The target is a DUF6086 family protein from Streptomyces albus, possibly a single domain of it. Its binding site is a largely helical, hydrophobic surface with polar residues around the edges.

Target sequence: MGAIEEDECERDATDFPAFVETLLKQHRSSQHAVLRTLLEGFTGSAVVLLQRAGLERRAVEAASTEWPFWETRATRLSASMTR

The starting design is a 94-residue minibinder: SALLSEEGYEELIEVVRLIVDFVERIVKKTGSENEEAFEYLRNAIDEKLDRLKEAVKNGDYEEQAIILADLHSLLNSLAIIGFEVKEAAMAEAS

Predicted complex (target, then binder):
């Protein structure tokens, strides 16, 4: 309970999930392949960080039907880090 | 690769600035030694966005492609410094 709900220590962490949520929504709504491709690199790294911190709940909702794409991408990025 | 329209450019610049602003907050709020690297990347990104605007206006798809590849590389570099600092801060909070 307390470790997951450390609101004072996680004010920046709360900002980060909101920021990633915005990027995921932008990717989902954009009609421009170039922009979607640009976002996929940056946002994929952000999703890895959210998963490592256990903070991906809002990202799952924001990505909606695209979440399997992001989950697969984050898994591949983590595996490529040689651990 | 697709030719970027003026509407596409406006959407791209909005997103890039959101990213840059967020990483700036992370780097400055944590007192990161990466502030100099961030400033270099921010200035490089701004320069590429200016050139991209002209390439879009001129319909210069070859120049657009070159600049977009540069932007992709710059944003990846930005992610490295921003997200490494953020990951450390989040790990300590856990």

All structures and changes in binding described here come from computer prediction, and none is a laboratory measurement.

The binder meets the target mainly through its first and third helices. The first lies against the target's Phe16, Phe19, Leu23, Leu35, Leu38 and Leu39, while the third runs from the target's Val34 past Phe42 to Leu49. Each design adds binder substitutions to the current lead, which at first is the starting design.

## Design 1: F22V

What happens when Phe22, in the binder's first helix, shrinks to valine?

Result: Predicted affinity is about the same, and the current lead stays. Phe22 touches the target's Phe16 and Phe19, whereas valine keeps only Phe19. The binder's Leu18 and Val23 gain contacts with the target's Phe19 and Phe42, respectively, which may offset the missing ring.

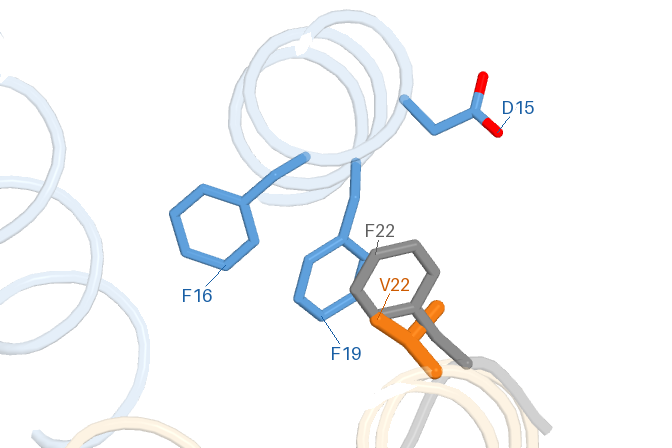
F22V beside the target's Asp15, Phe16 and Phe19, with the old side chain gray, the new one orange and target residues blue. The close-ups each come from a single predicted structure, whose polar contacts are dashed; the discussion ignores those that don't recur across predictions.

## Design 2: L18F

How does the binder fare with phenylalanine in place of Leu18, also in the first helix?

Result: L18F is predicted to boost binding and becomes the current lead. Leucine only grazes the target's Phe19 and Thr22, while phenylalanine rests against both and reaches Leu23. The broad ring probably covers nonpolar surface that leucine leaves exposed.

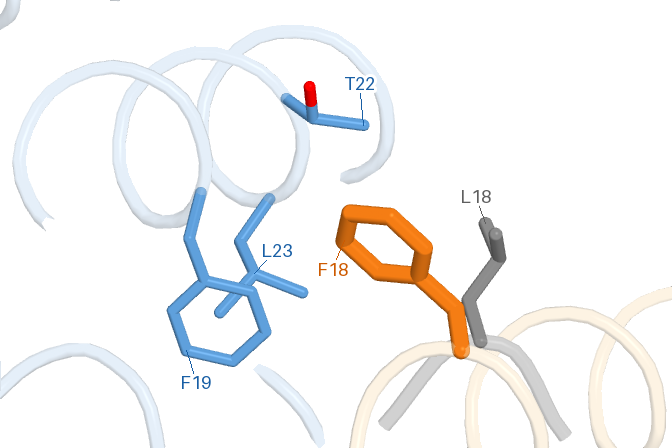
L18F with the target's Phe19, Thr22 and Leu23.

## Design 3: E11W

What does tryptophan do in place of the first helix's Glu11?

Result: Predicted affinity decreases sharply. In the current lead, Glu11 touches the target's Leu35. Tryptophan keeps that contact, adds Ser30 and Leu39, and hydrogen-bonds to Gln26. However, the binder's Leu4, Leu12 and Val15 lose their respective contacts with the target's Val34, Leu38 and Leu35. The bulky ring may gain its own contacts by displacing its neighbors.

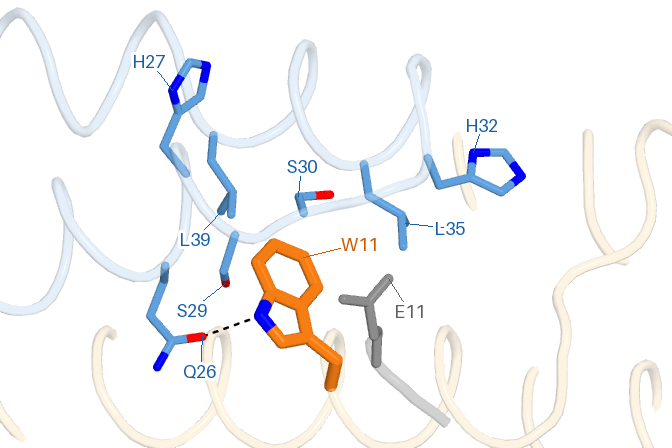
E11W among target residues including Gln26, Ser30, His32, Leu35 and Leu39.

## Design 4: F22L and K86R

What follows from pairing leucine at binder position 22 with arginine at position 86, in the third helix?

Result: The pair comes out far behind in the prediction. Leu22 touches the target's Phe19 and Phe42 but gives up the ring's contacts with Thr14, Asp15 and Phe16. Lys86 lies against the target's Phe16 and hydrogen-bonds to the Thr14 backbone, whereas arginine merely brushes Phe16. Loosening both holds on Phe16 may be the cost, though neither substitution is tested alone.

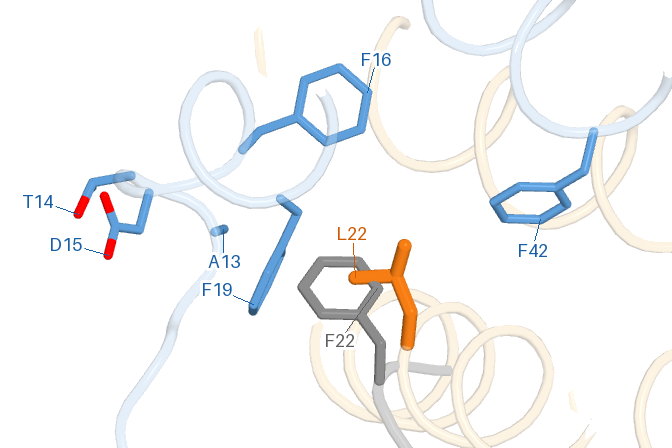
F22L with target residues including Thr14, Asp15, Phe16, Phe19 and Phe42.

## Design 5: I26N

What is the effect of making Ile26, in the binder's first helix, a polar asparagine?

Result: Predicted binding is essentially unchanged, so the current lead stays. Isoleucine touches the target's Thr14, while asparagine finds no lasting partner. That peripheral contact seems to contribute little.

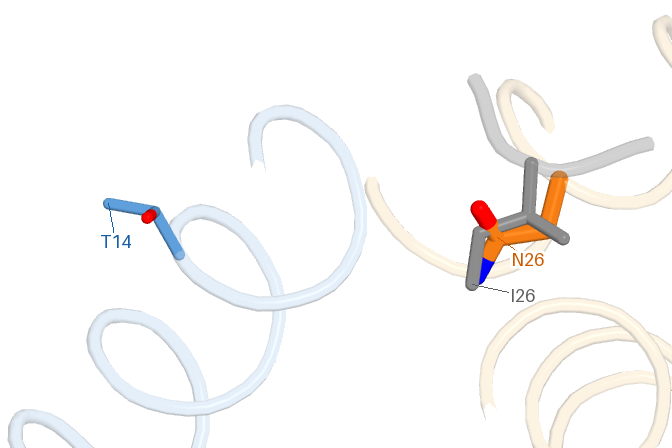
I26N near the target's Thr14.

## Design 6: E11V and A79E

How does the binder respond to valine at position 11 and glutamate at position 79, in the third helix?

Result: The combination is computed to be strongly unfavorable. In the current lead, Glu11 touches the target's Leu35 and Ala79 sits against its Phe42. The new binder cannot be placed reliably, so its contacts are unknown. Forcing a larger, charged side chain against Phe42 is a plausible cause, but E11V may also contribute.

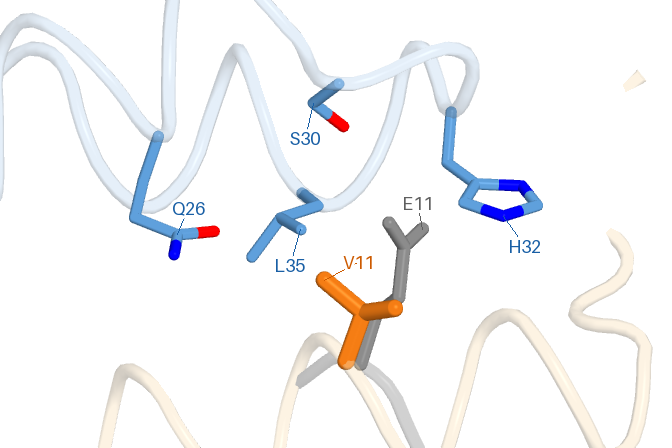
E11V with the target's Gln26, Ser30, His32 and Leu35.

## Design 7: L68W

What happens when Leu68, in the binder's third helix, grows to tryptophan?

Result: L68W is predicted to diminish binding greatly. Leucine touches the target's Val34, and tryptophan extends this to Thr37 and Leu38. Meanwhile, the binder's Leu4 loses the target's Val34 and its Leu12 loses Leu38. The large ring probably crowds a patch that several leucines already share.

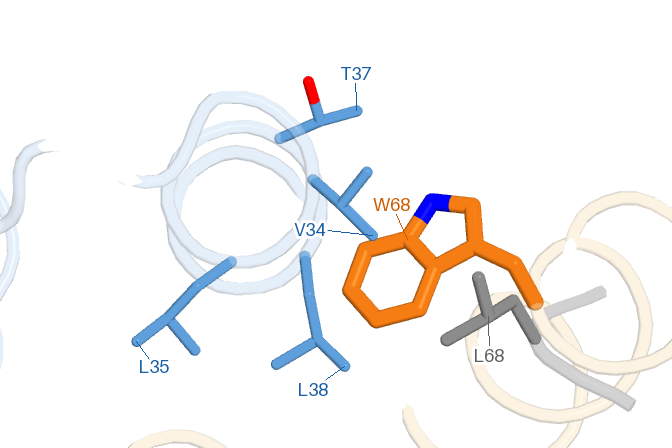
L68W with the target's Val34, Leu35, Thr37 and Leu38.

## Design 8: S1R and L75D

What comes of arginine at the binder's N-terminus together with aspartate at position 75, in the third helix?

Result: The pair is expected to hurt binding badly. Neither serine nor arginine at position 1 holds a contact with the target. Leu75 lies against the target's Leu38, and aspartate touches both Leu38 and Phe42. Burying a carboxylate among nonpolar groups strips away its water without compensation, so L75D is the likelier cause, although it is not isolated.

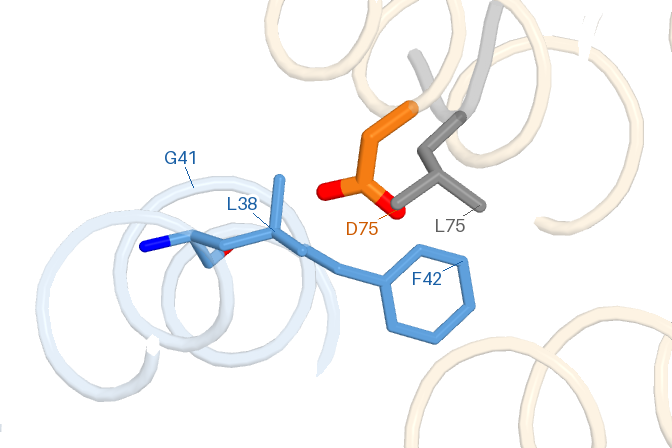
L75D with the target's Leu38, Gly41 and Phe42.

## Design 9: F18K and L75M

How do lysine at binder position 18 and methionine at position 75 perform together?

Result: This design comes out behind in the prediction. Methionine preserves the leucine's contact with the target's Leu38. Lysine only skims the target's Phe19, Thr22 and Gln26, and no longer reaches Leu23. Trading the ring for a flexible, charged chain probably matters more, though methionine may share the cost.

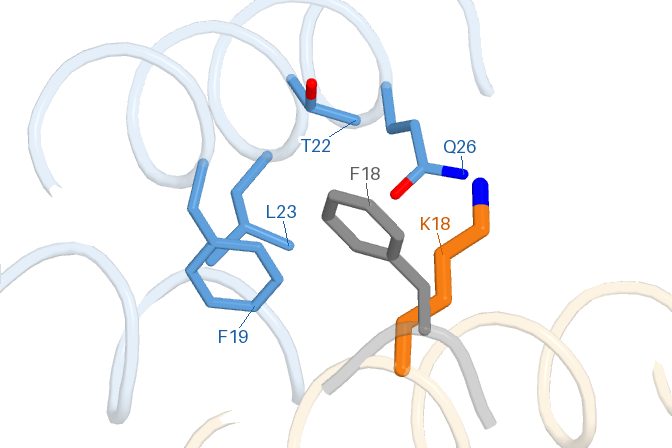
F18K with the target's Phe19, Thr22, Leu23 and Gln26.

## Design 10: L3Q

What does glutamine do in place of Leu3, in the binder's N-terminal loop?

Result: The prediction hardly moves, and the current lead is kept. Both side chains only brush the target's Val34, so polarity here probably has little bearing on the interface.

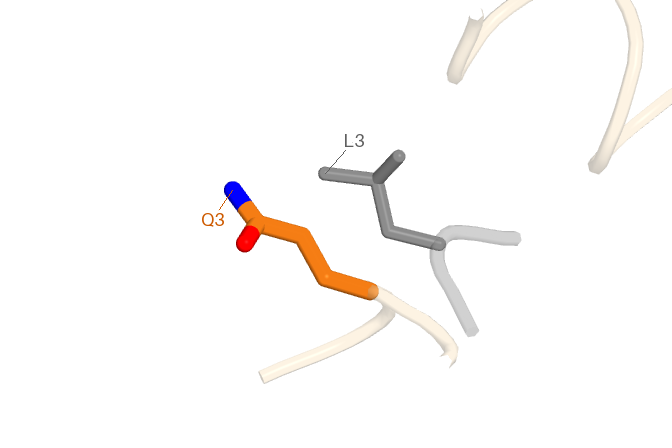
L3Q, with no target residue close enough to be drawn.

## Design 11: L4M

What about methionine in place of the neighboring Leu4?

Result: L4M is computed to be roughly neutral and is not carried forward. Methionine sits against the target's Val34 as leucine does, consistent with their similar size and nonpolar character.

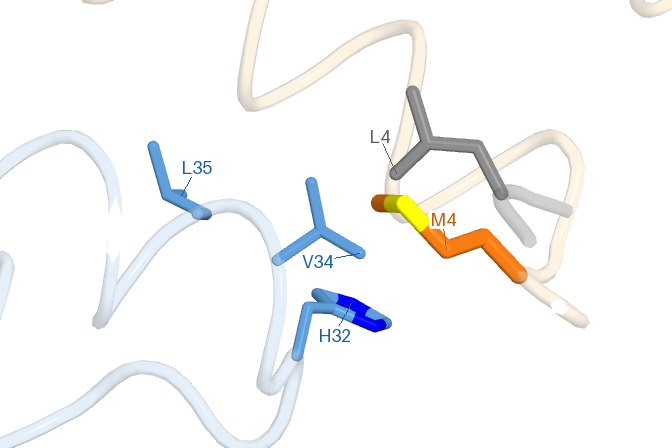
L4M with the target's His32, Val34 and Leu35.

## Design 12: K29A and K86Q

What happens when the binder's Lys29, in the first helix, becomes alanine and Lys86 becomes glutamine?

Result: Predicted affinity increases, and both substitutions join L18F in the current lead. Ala29 gives up the lysine's salt bridge to the target's Asp12. Gln86 stays against the target's Phe16 but lacks the hydrogen bond to the Thr14 backbone. These losses do not explain the gain, and neither substitution can be credited alone. They do suggest that those polar links are dispensable.

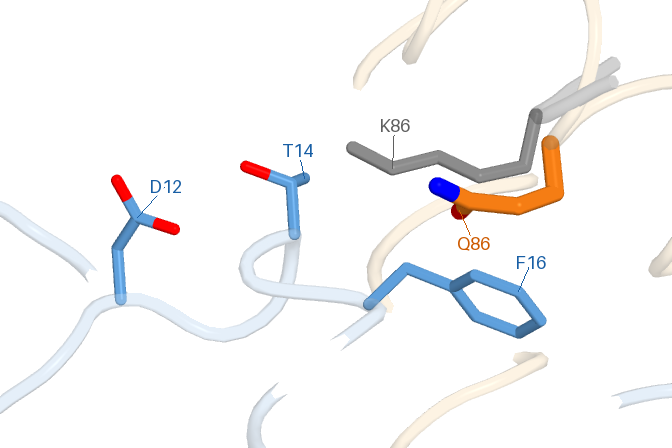
K86Q with the target's Asp12, Thr14 and Phe16.

## Design 13: L3I and L68W

How does tryptophan at binder position 68 fare alongside isoleucine at position 3?

Result: The design falls far behind the current lead in the prediction. Ile3 loses the leucine's faint contact with the target's Val34. Trp68 keeps Val34 and adds Thr37, while the binder's Leu12 again loses the target's Leu38. Since L68W alone gives a similar outcome in design 7, it is the probable cause.

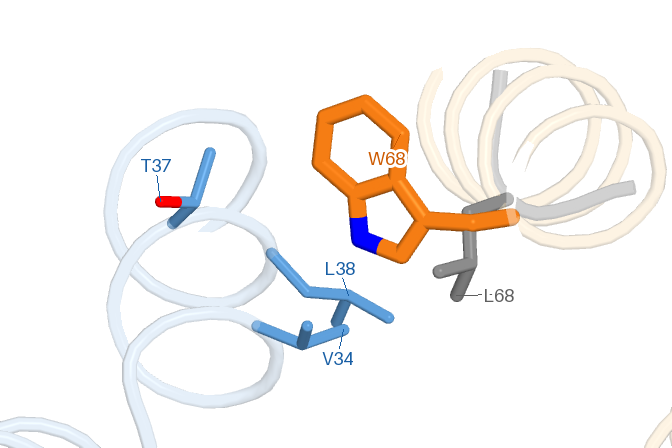
L68W with the target's Val34, Thr37 and Leu38.

## Design 14: N76S

What is the effect of shortening Asn76, in the binder's third helix, to serine?

Result: Predicted affinity holds about level, leaving the current lead in place. Neither polar side chain engages the target consistently. The binder's Met90 loses contact with the target's Phe16, at little apparent cost.

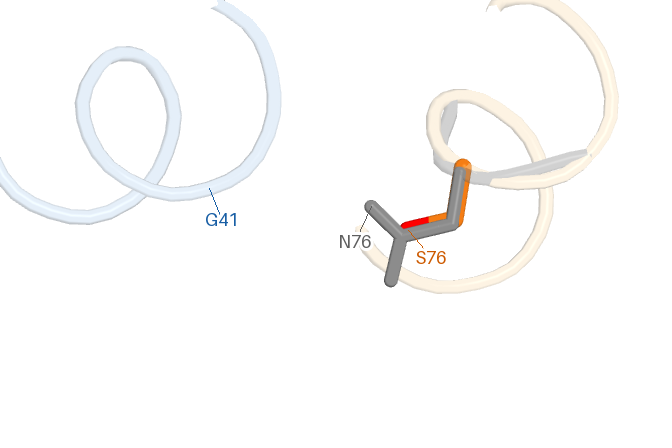
N76S near the target's Gly41.

## Design 15: L4V and F18R

What follows from valine at binder position 4 combined with arginine at position 18?

Result: The pair is predicted to diminish binding sharply. Val4 retains the leucine's contact with the target's Val34. Arg18 touches the target's Phe19 and Thr22 but, like lysine earlier, misses Leu23. A charged group probably suits this patch poorly, although L4V may contribute too.

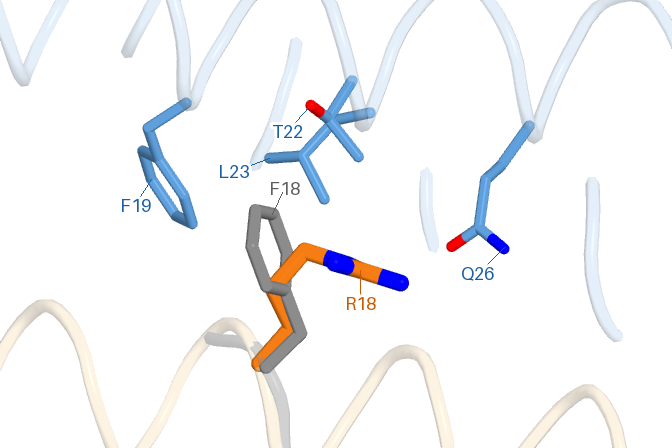
F18R with the target's Phe19, Thr22, Leu23 and Gln26.

## Design 16: I26S

How does the binder fare with serine in place of Ile26?

Result: I26S is computed to be strongly unfavorable. In the current lead, Ile26 has no persistent target contact, and serine makes none either, while the binder's Met90 gains one with the target's Leu55. The contacts do not explain the drop. Polarity alone is an unlikely reason, since asparagine is tolerated here in an earlier lead.

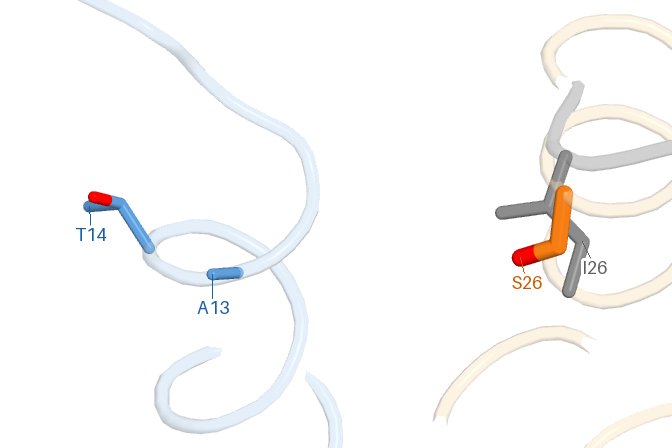
I26S near the target's Ala13 and Thr14.

## The final design

The best design overall is design 12, carrying L18F, K29A and K86Q. It comes out far ahead of the starting design in the prediction, with a confidently modelled interface.

Final sequence: SALLSEEGYEELIEVVRFIVDFVERIVKATGSENEEAFEYLRNAIDEKLDRLKEAVKNGDYEEQAIILADLHSLLNSLAIIGFEVQEAAMAEAS

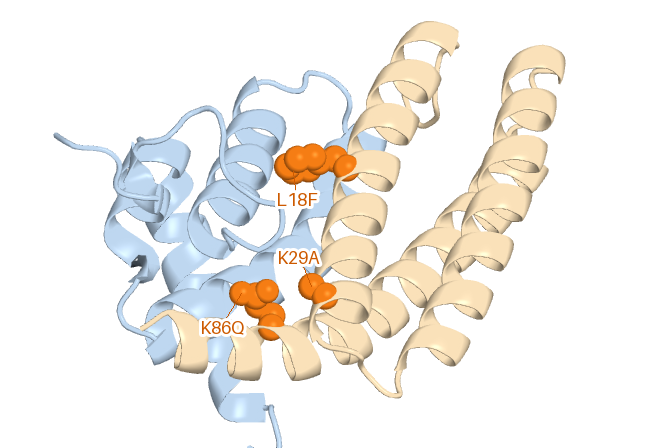
The final complex, with the target pale blue, the binder pale orange and side chains that differ from the start as orange spheres.

## What this target wants

The predictions favor continuous nonpolar cover of the target's helices. On the binder's first helix, Phe18 spans the target's Phe19, Thr22 and Leu23, and is the only substitution shown to help on its own. The binder's Ile19 and Phe22 also meet Phe19, though valine is tolerated at position 22. On the third helix, small Ala79 and aromatic Phe83 cover the target's Phe42, while Phe83, Gln86 and Met90 gather around its Phe16.

Around the target's Val34, Leu35 and Leu38, the predictions favor medium-sized aliphatic side chains at binder positions 4, 12, 15, 68 and 75. Beside them, the binder's Glu11 hydrogen-bonds to the target's Ser30 and His32 in the final model. Binder positions 3 and 76 tolerate the small or polar replacements tried alone, and Ala29 with Gln86 is preferred to the original lysines.

The predictions argue against tryptophan at positions 11 and 68, where added contacts accompany the loss of neighboring ones, and against serine at position 26. Charge at positions 18, 75 and 79 and the F22L and K86R pair also look best avoided, though that evidence comes only from combined substitutions.